# Designing a Nanobody Against LolA

The target is the cell envelope biogenesis protein LolA from an unclassified Devosia.

Target sequence: MATSLVLPATLSLAQEEPRRLTEEEIALINAISAHNSQIRTMAGRFNQIDTQGYRAEGTFYLARPGKIRFRYDPPSRQEIMSIGQGFYVIDRKEKTQYAYPQDKIPLRQFLDEKIDLLRAGLVAISQSDAYLELTLQDETPAGTVRIALVFDKESQELVQWVLTSPDGSELTFSLYDVEKDVAIPASYFYLNINDYNKIDAPE

Starting nanobody, numbered sequentially along its chain: QVQLQESGGGLVQPGGSLRLSCAASGTTISNKLMGWYRQAPGKERELVASIFLFVFILYAESVEGRFTISRDNVKNTLYLQMNSLKPEDTAMYYCRDIWTNSWGQGTQVTVSS

Computed backbone of the complex, before any changes:
Amino acid sequence: MATSLVLPATLSLAQEEPRRLTEEEIALINAISAHNSQIRTMAGRFNQIDTQGYRAEGTFYLARPGKIRFRYDPPSRQEIMSIGQGFYVIDRKEKTQYAYPQDKIPLRQFLDEKIDLLRAGLVAISQSDAYLELTLQDETPAGTVRIALVFDKESQELVQWVLTSPDGSELTFSLYDVEKDVAIPASYFYLNINDYNKIDAPE
Amino acid sequence: QVQLQESGGGLVQPGGSLRLSCAASGTTISNKLMGWYRQAPGKERELVASIFLFVFILYAESVEGRFTISRDNVKNTLYLQMNSLKPEDTAMYYCRDIWTNSWGQGTQVTVSS
Repeated sequence: MATSLVLPATLSLAQEEPRRLTEEEIALINAISAHNSQIRTMAGRFNQIDTQGYRAEGTFYLARPGKIRFRYDPPSRQEIMSIGQGFYVIDRKEKTQYAYPQDKIPLRQFLDEKIDLLRAGLVAISQSDAYLELTLQDETPAGTVRIALVFDKESQELVQWVLTSPDGSELTFSLYDVEKDVAIPASYFYLNINDYNKIDAPE
Repeated sequence: QVQLQESGGGLVQPGGSLRLSCAASGTTISNKLMGWYRQAPGKERELVASIFLFVFILYAESVEGRFTISRDNVKNTLYLQMNSLKPEDTAMYYCRDIWTNSWGQGTQVTVSS
């Protein structure tokens, strides 16, 4: 077991880990994981807010495993898609696409076929009367990134997440008007990349 | 109309550091897919680093661990911190608003002993 304390050179362990979780907390995290694993699809609305007060809204669709789509409201024509062939940020007006490694997206472990939040890089747990917050940590080439997942304790469902970049800037997504286990056409998670110009250096 | 202006280039010895800046006007960069590209003489322009939503950051393999992309949303400015510079990093460096395909004019970086 690693400790968060700075140790003498002979031990050299400087990892952030959560405090020791109680059996009750472990059970709660496992229940949240199990509940959300049973939800096969979600569709609804999202709100996005950053630390500078920029706001955006749109619709989202989720299909487990590994698929999520965010479609920003007009006048934006932007979409963010994690689909079977990859992770894309597209602009339908400019007909451009940007591909990002699917295994490096921050929410990826929540999109798994079977969710296991205890093994997802958990570094903190916090509760209020209505909400459970689980903070996951990931080390990237740009530095430490954190995602705080916020669950409604009564429904056990994800309602918000907060991304924290290495410089401390925050980006909050909040979900609302969510319907679970609805039919979502497979075409919602299809992207014909030939319709969009790659944003790499031109060939 | 989006306008991007790079600065911070110059002549530096191998192992040195530079910080490039890209001041944006006509848009905010806070929710934009932004990137740094470079073009060495006789070569195609290549992506060096990109950033979206603070946390979707990519680096070219040749610069990973040495270069850091960042932005300051208050100043509406994109940065590239370049450390441990090598002669191979010599190029004209460009800032890009990737979604709108808007480019800056470029800033020259020359790494020479």

Every outcome here rests on a predicted score for a modelled interface, so neither structures nor binding are measured.

## CDR1, CDR2 and the target's strands

Trial 1 makes L33→V/I98→L. In the starting binder, L33 of CDR1 rests on target Y98, and I98 of CDR3 touches target loop residue I199. The variant is predicted to bind better and becomes the incumbent, the design on which further mutations are made. Both new residues keep those contacts, and V33 adds target V89. Binder N31 also gains contact with target Y72 and a backbone hydrogen bond to Q78. The smaller valine may let CDR1 settle closer, although neither mutation can be credited alone.

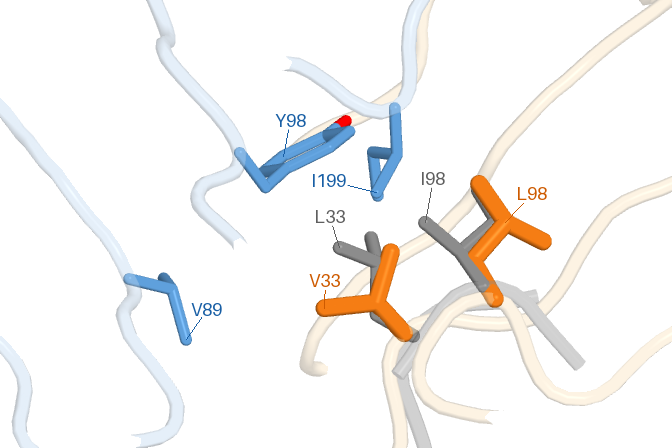
L33→V/I98→L beside target V89, Y98 and I199, with old side chains gray, new ones orange and target residues blue. Only one of the repeated predictions is pictured each time, with dashes for its possible hydrogen bonds; the text goes by what most predictions agree on, which may be fewer bonds.

Trial 2 tests N31→Y/S50→L/I57→M. Binder N31 hydrogen-bonds to target Q48 and Q78, binder S50 hydrogen-bonds to target Y98, and binder I57 touches target A142. Predicted affinity is far lower. The nanobody cannot be placed reliably, so its new contacts are unknown. Exchanging two small hydrogen-bonding side chains for bulkier ones is a plausible cause.

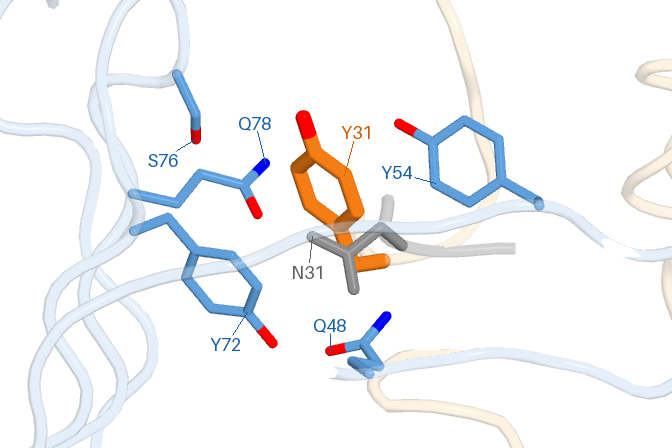
The site of N31→Y, with target Q48, Y54, Y72 and Q78.

Trial 3 makes two conservative changes in CDR2, I51→V/L53→I. Binder I51 only grazes target Y98, while L53 lies against target L171. This design is expected to be a much weaker binder, and it yields no trustworthy complex to explain why. Even exchanges among similar aliphatic residues can carry a large predicted cost.

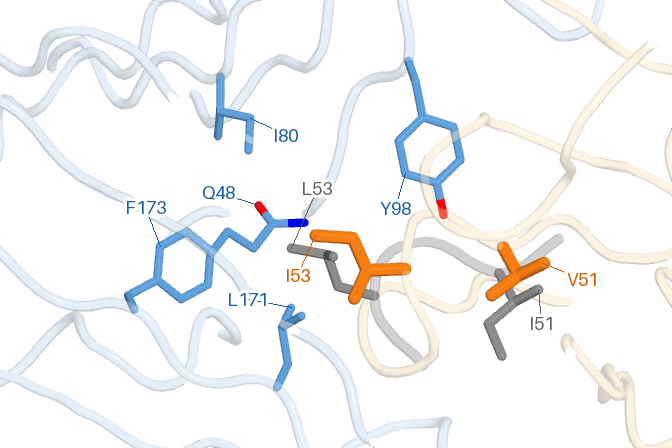
The sites of I51→V/L53→I, with target I80, Y98, L171 and F173.

Trial 4 isolates I57→Y, replacing a side chain that touches target loop residue A142. The result is inferior by the score, and the incumbent stays. The tyrosine still touches only A142, while binder N31 loses its packing against target Y72. In this background, the larger ring seems to add bulk without finding new partners.

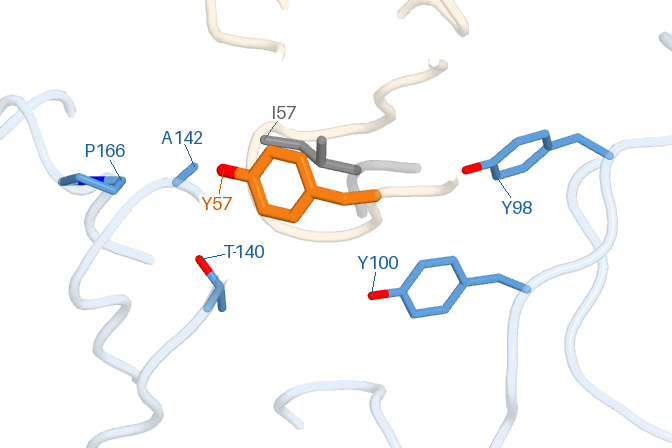
I57→Y, shown with target T140, A142 and P166.

Trial 5 introduces N31→L/V33→Q. Besides making its hydrogen bonds, binder N31 lies against target Y54 and Y72, and binder V33 sits on target V89 and Y98. The pair is predicted to be severely damaging, and no dependable binding geometry emerges. Chemistry suggests a double mismatch: leucine cannot make the asparagine's side-chain hydrogen bond, and glutamine brings a polar group to a hydrophobic patch.

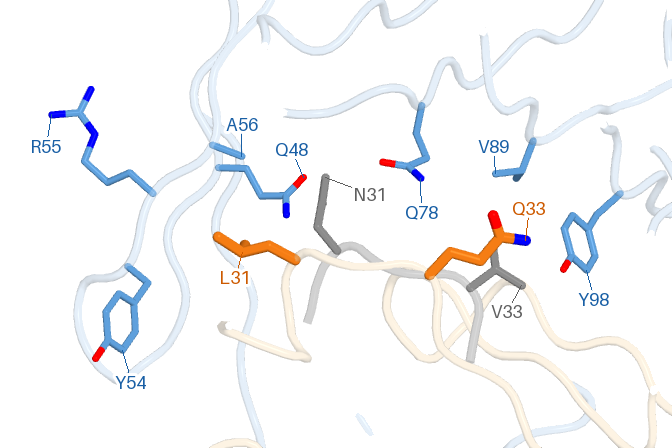
The sites of N31→L/V33→Q, with target Q48, Y54, Q78, V89 and Y98.

## The hydrophobic pocket and the CDR3 contact

Trial 6 combines L53→W/Y59→F/W99→L. Binder L53 touches target L171, and Y59 brushes target P141. In CDR3, W99 hydrogen-bonds to target Q78 and covers the target strand segments V89 to D91 and T96 to Y98. Predicted affinity is higher, and all three mutations join the incumbent.

The new W53 reaches a hydrophobic pocket formed by target I80, L163, L171 and F173. Binder L99 rests on target V89, T96 and Q97 and forms a backbone hydrogen bond to T96, while F59 just grazes target P202. Fuller occupation of the pocket is an attractive explanation, but the trial does not separate it from the other changes.

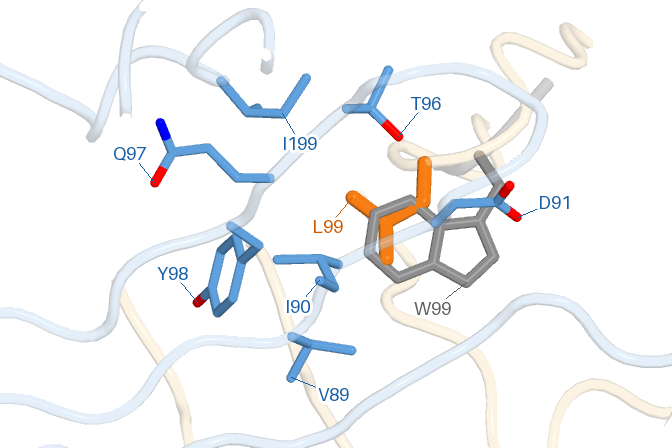
W99→L beside target V89, D91, T96, Q97 and Y98.

Trial 7 changes CDR3 with L98→V/L99→K. Binder L98 contacts target Y98 and I199, and its neighbor L99 lies on target V89, T96 and Q97. The variant is predicted to bind far worse. Valine keeps only the I199 contact. Lysine loses the leucine's packing and backbone hydrogen bond, making only glancing contacts that include target D91 and E94. Nearby negative charges apparently do not compensate for the lost fit.

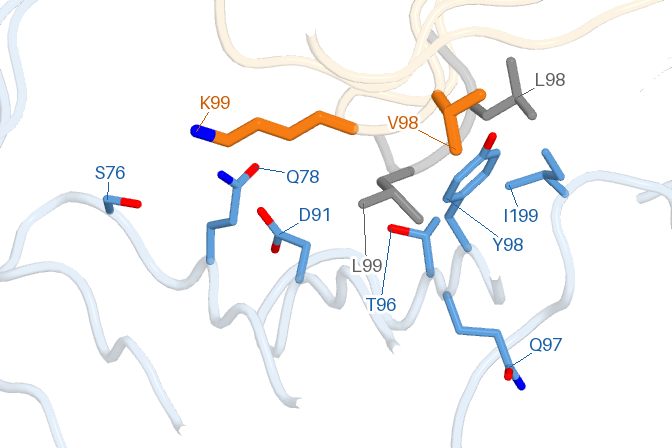
L98→V/L99→K, with target Q78, D91, T96, Y98 and I199.

Trial 8 applies V55→W/F56→M/L99→R. Binder V55 touches target V145, F56 nestles among target F87, Y100, I105 and P106, and L99 holds its backbone hydrogen bond to target T96. By the score, the design is greatly inferior. Arginine forms a salt bridge with target D91 and a hydrogen bond to Q78, but gives up the T96 bond. Tryptophan adds target P106 and L163, while methionine loses P106. Crowding in CDR2 or loss of the leucine's fit may outweigh the new polar interactions.

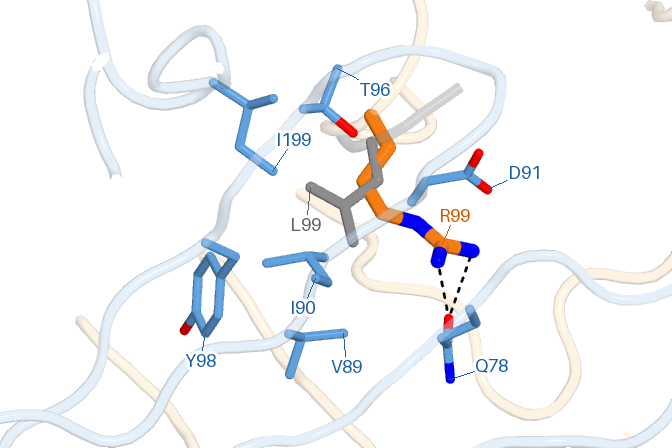
L99→R, with target Q78, V89, D91 and T96.

## CDR2 and the surrounding target loops

Trial 9 makes the single mutation L58→P, where the binder's leucine leans on target Y98, Y100 and P202. It is predicted to be damaging. Proline makes no lasting contact with the target, and the nanobody shifts position. Lost hydrophobic packing is a likely cause, perhaps compounded by proline's restricted backbone.

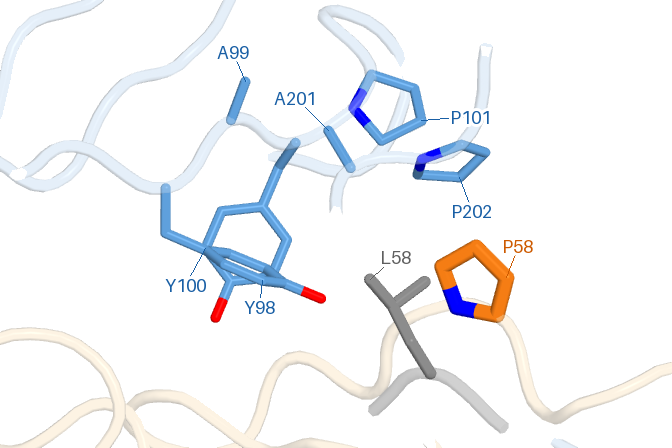
L58→P, with target Y98, Y100 and P202.

Trial 10 returns to I57→Y, now in a binder carrying W53, F59 and L99. As before, the isoleucine touches only target A142. The variant is expected to be a stronger binder and becomes the incumbent. Here the tyrosine spans target T140, A142 and P166. Binder W53 gains a hydrogen bond to target Y72 and contact with P106, although binder W53 and F54 both lose target L163.

The same mutation lowers predicted affinity in trial 4, and the backgrounds differ only by the mutations of trial 6. Those changes presumably position CDR2 so that the ring can reach additional partners. A substitution's value can depend on the sequence around it.

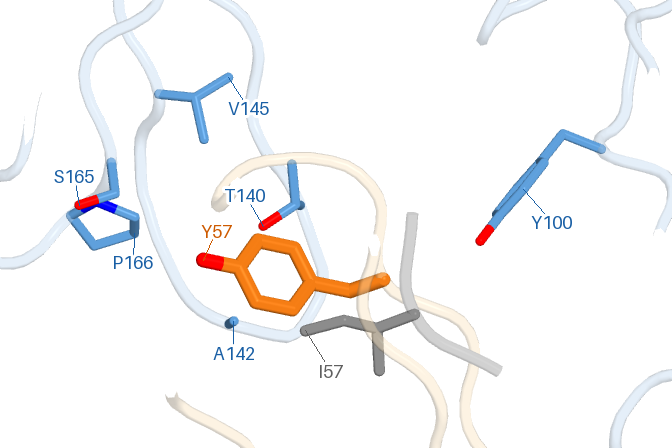
I57→Y, with target T140, A142, V145 and P166.

Trial 11 tests S30→F/W53→G/L58→Y. Binder S30 touches target Y54, and L58 touches target Y98, Y100 and P202. Binder W53 hydrogen-bonds to target Y72 and is surrounded by F70, I80, P106, W161, L171 and F173. Predicted affinity is much lower. Phenylalanine spreads across target Q48, D50, Y54, R55 and L171, but glycine holds no stable contact and tyrosine only skims target Y98. Emptying the pocket probably costs more than the new CDR1 contacts return, and the change at position 58 may add to the loss.

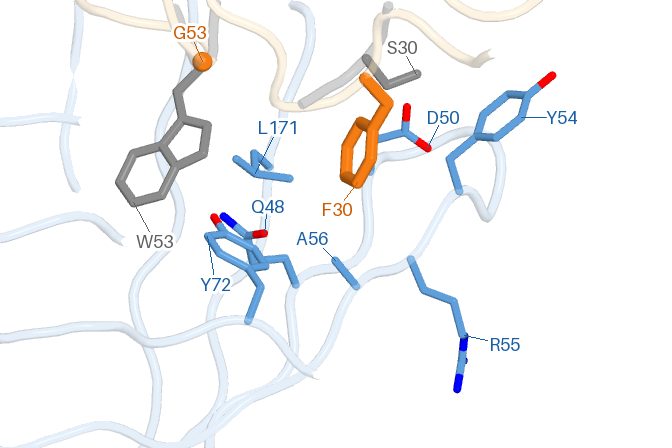
S30→F/W53→G, with target Q48, D50, Y54, Y72 and L171.

Trial 12 introduces S30→P/Y57→P. The serine lies against target Y54, and the tyrosine against target T140, A142 and P166. Together the prolines are predicted to be highly damaging. Binder P30 has no persistent partner, P57 retains only target A142, and W53 loses its hydrogen bond to target Y72. Besides removing contacts, the prolines may distort the loops that position the tryptophan.

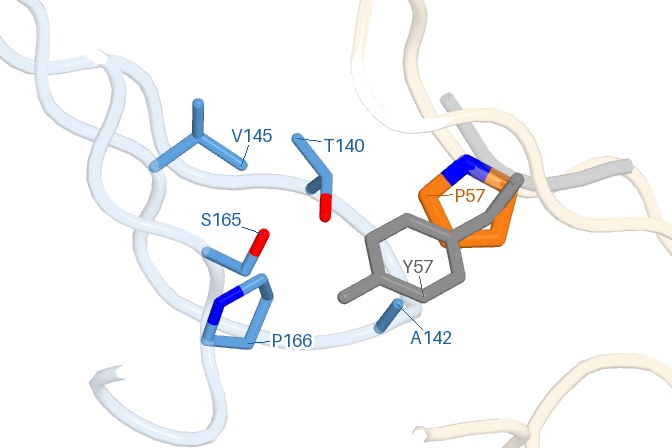
Y57→P, with target T140, A142 and P166.

Trial 13 exchanges hydrophobic residues through F54→L/V55→L/L58→F. Binder F54 contacts target D50, S165 and S169, V55 contacts target V145 and L163, and L58 contacts target Y98, Y100 and P202. The design is predicted to bind worse. Binder L54 now lies along target S169 to L171, and L55 keeps the valine's partners, but F58 finds no stable contact. Binder N31 also loses a hydrogen bond to target Y72. Shape, as well as hydrophobicity, appears to matter at position 58.

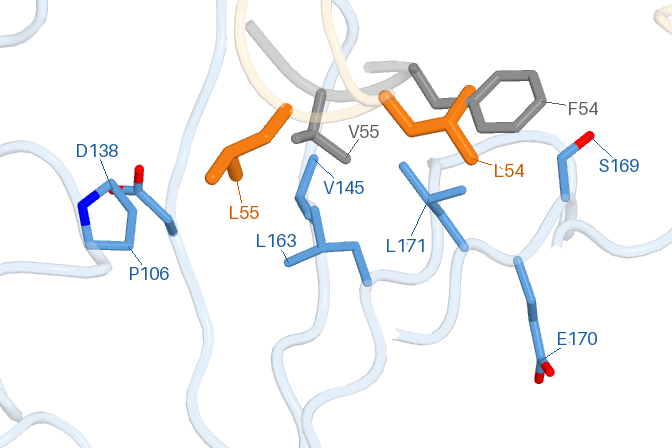
F54→L/V55→L, with target V145, L163, S169 and L171.

## The strand contacts of CDR1 and CDR3

Trial 14 makes N31→W/L58→V/F59→N. Binder N31 hydrogen-bonds to target Q48, Y72 and Q78, L58 rests on target Y98, Y100 and P202, and F59 lies on target P141. A far weaker binder is expected. Tryptophan makes broad contact and keeps the backbone bond to Q78, but the Q48 and Y72 bonds disappear. Valine disengages, the new asparagine hydrogen-bonds to target Y98, and the nanobody shifts. With trials 2 and 5, this suggests that position 31 needs its small polar side chain, although it is never mutated alone.

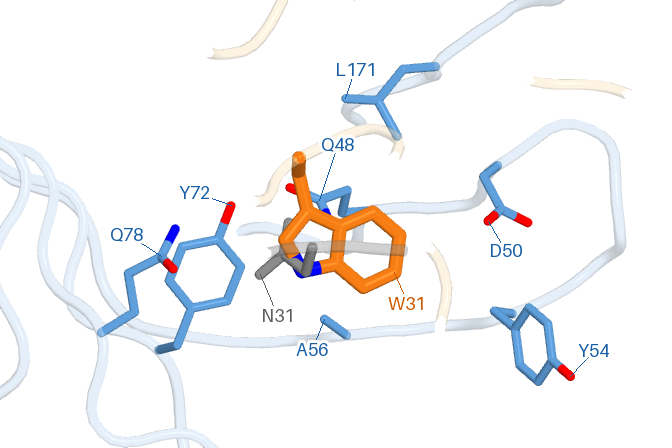
N31→W, with target Q48, Y54, Y72 and Q78.

Trial 15 tests L99→F alone. The incumbent's leucine contacts target V89, I90, D91, T96 and Q97, with a backbone hydrogen bond to T96. The mutation is predicted to be strongly damaging. Phenylalanine keeps most of these partners and adds target Y98 and I199, but the T96 bond is lost. Elsewhere, binder L58 leaves target P202, and binder E61 loses a backbone hydrogen bond to target E203. The ring may be too bulky to let the backbones sit as before.

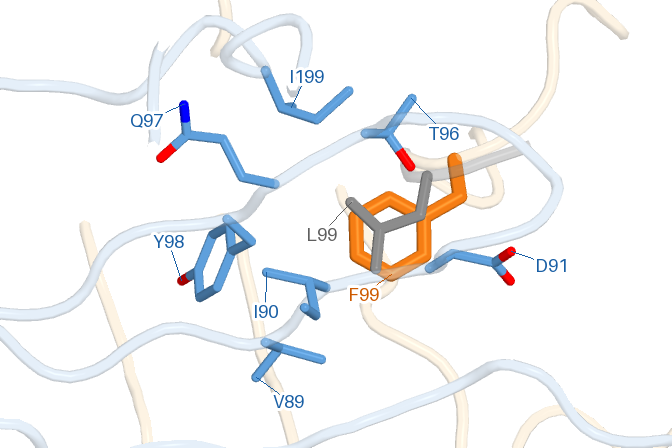
L99→F, with target V89, D91, T96, Y98 and I199.

Trial 16 pairs Y57→D/L99→I. The tyrosine covers target T140, A142 and P166, and the leucine lies on the target strands around V89 and T96. Predicted affinity is far lower than the incumbent's. Aspartate keeps only A142, and binder W53 loses its bond to target Y72. Isoleucine preserves the T96 hydrogen bond and touches target Y98, but loses I90 and Q97. Keeping that bond is evidently not enough, and either the missing ring or the altered branching could be responsible.

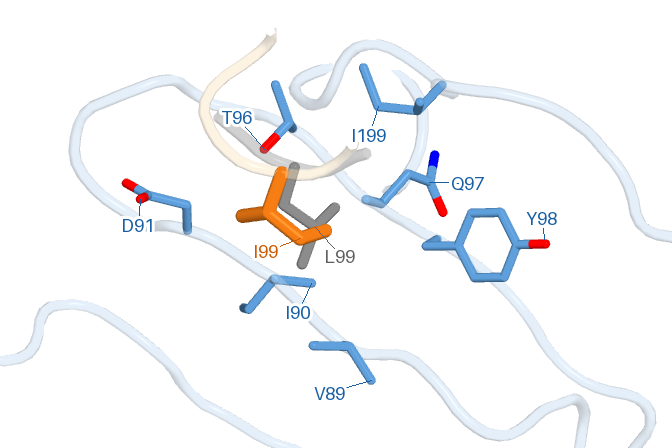
L99→I, with target V89, I90, T96, Q97 and Y98.

## The interface as a whole

The best design is the incumbent from trial 10, carrying L33→V/L53→W/I57→Y/Y59→F/I98→L/W99→L. It is predicted to bind far better than the starting nanobody, and its interface is modelled with confidence.

Final sequence: QVQLQESGGGLVQPGGSLRLSCAASGTTISNKVMGWYRQAPGKERELVASIFWFVFYLFAESVEGRFTISRDNVKNTLYLQMNSLKPEDTAMYYCRDLLTNSWGQGTQVTVSS

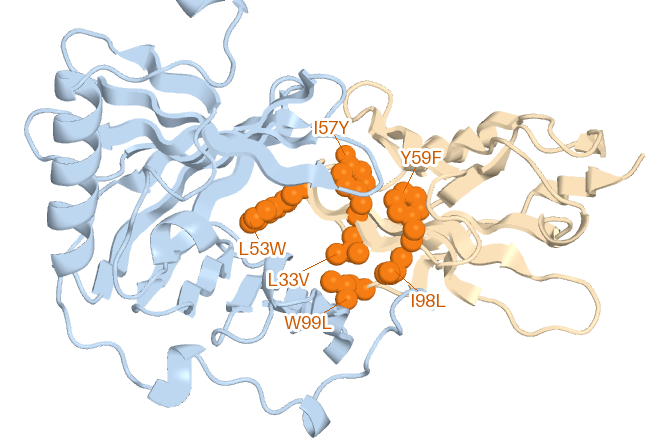
The final complex, with the target pale blue, the binder pale orange and side chains that differ from the start as orange spheres.

The predictions favor a binder built around a largely hydrophobic CDR2. Tryptophan at position 53 fills the target's pocket and hydrogen-bonds to its Y72, supported by binder F52, F54, V55 and F56. Tyrosine at 57 reaches the target loops, but is favored only in the background containing W53, F59 and L99. Leucine at 58 holds contacts with target Y98, Y100 and P202 that none of its tested replacements maintains.

Outside CDR2, the predictions favor a hydrogen-bonding asparagine at binder position 31, a small hydrophobic residue at 33, and leucines at 98 and 99. They disfavor phenylalanine at 99 and proline at 58. On the less direct evidence of combined mutations, they also argue against charge at 57 or 99, proline at 30 or 57, glycine at 53, and trading the hydrogen bonds of N31 for bulk.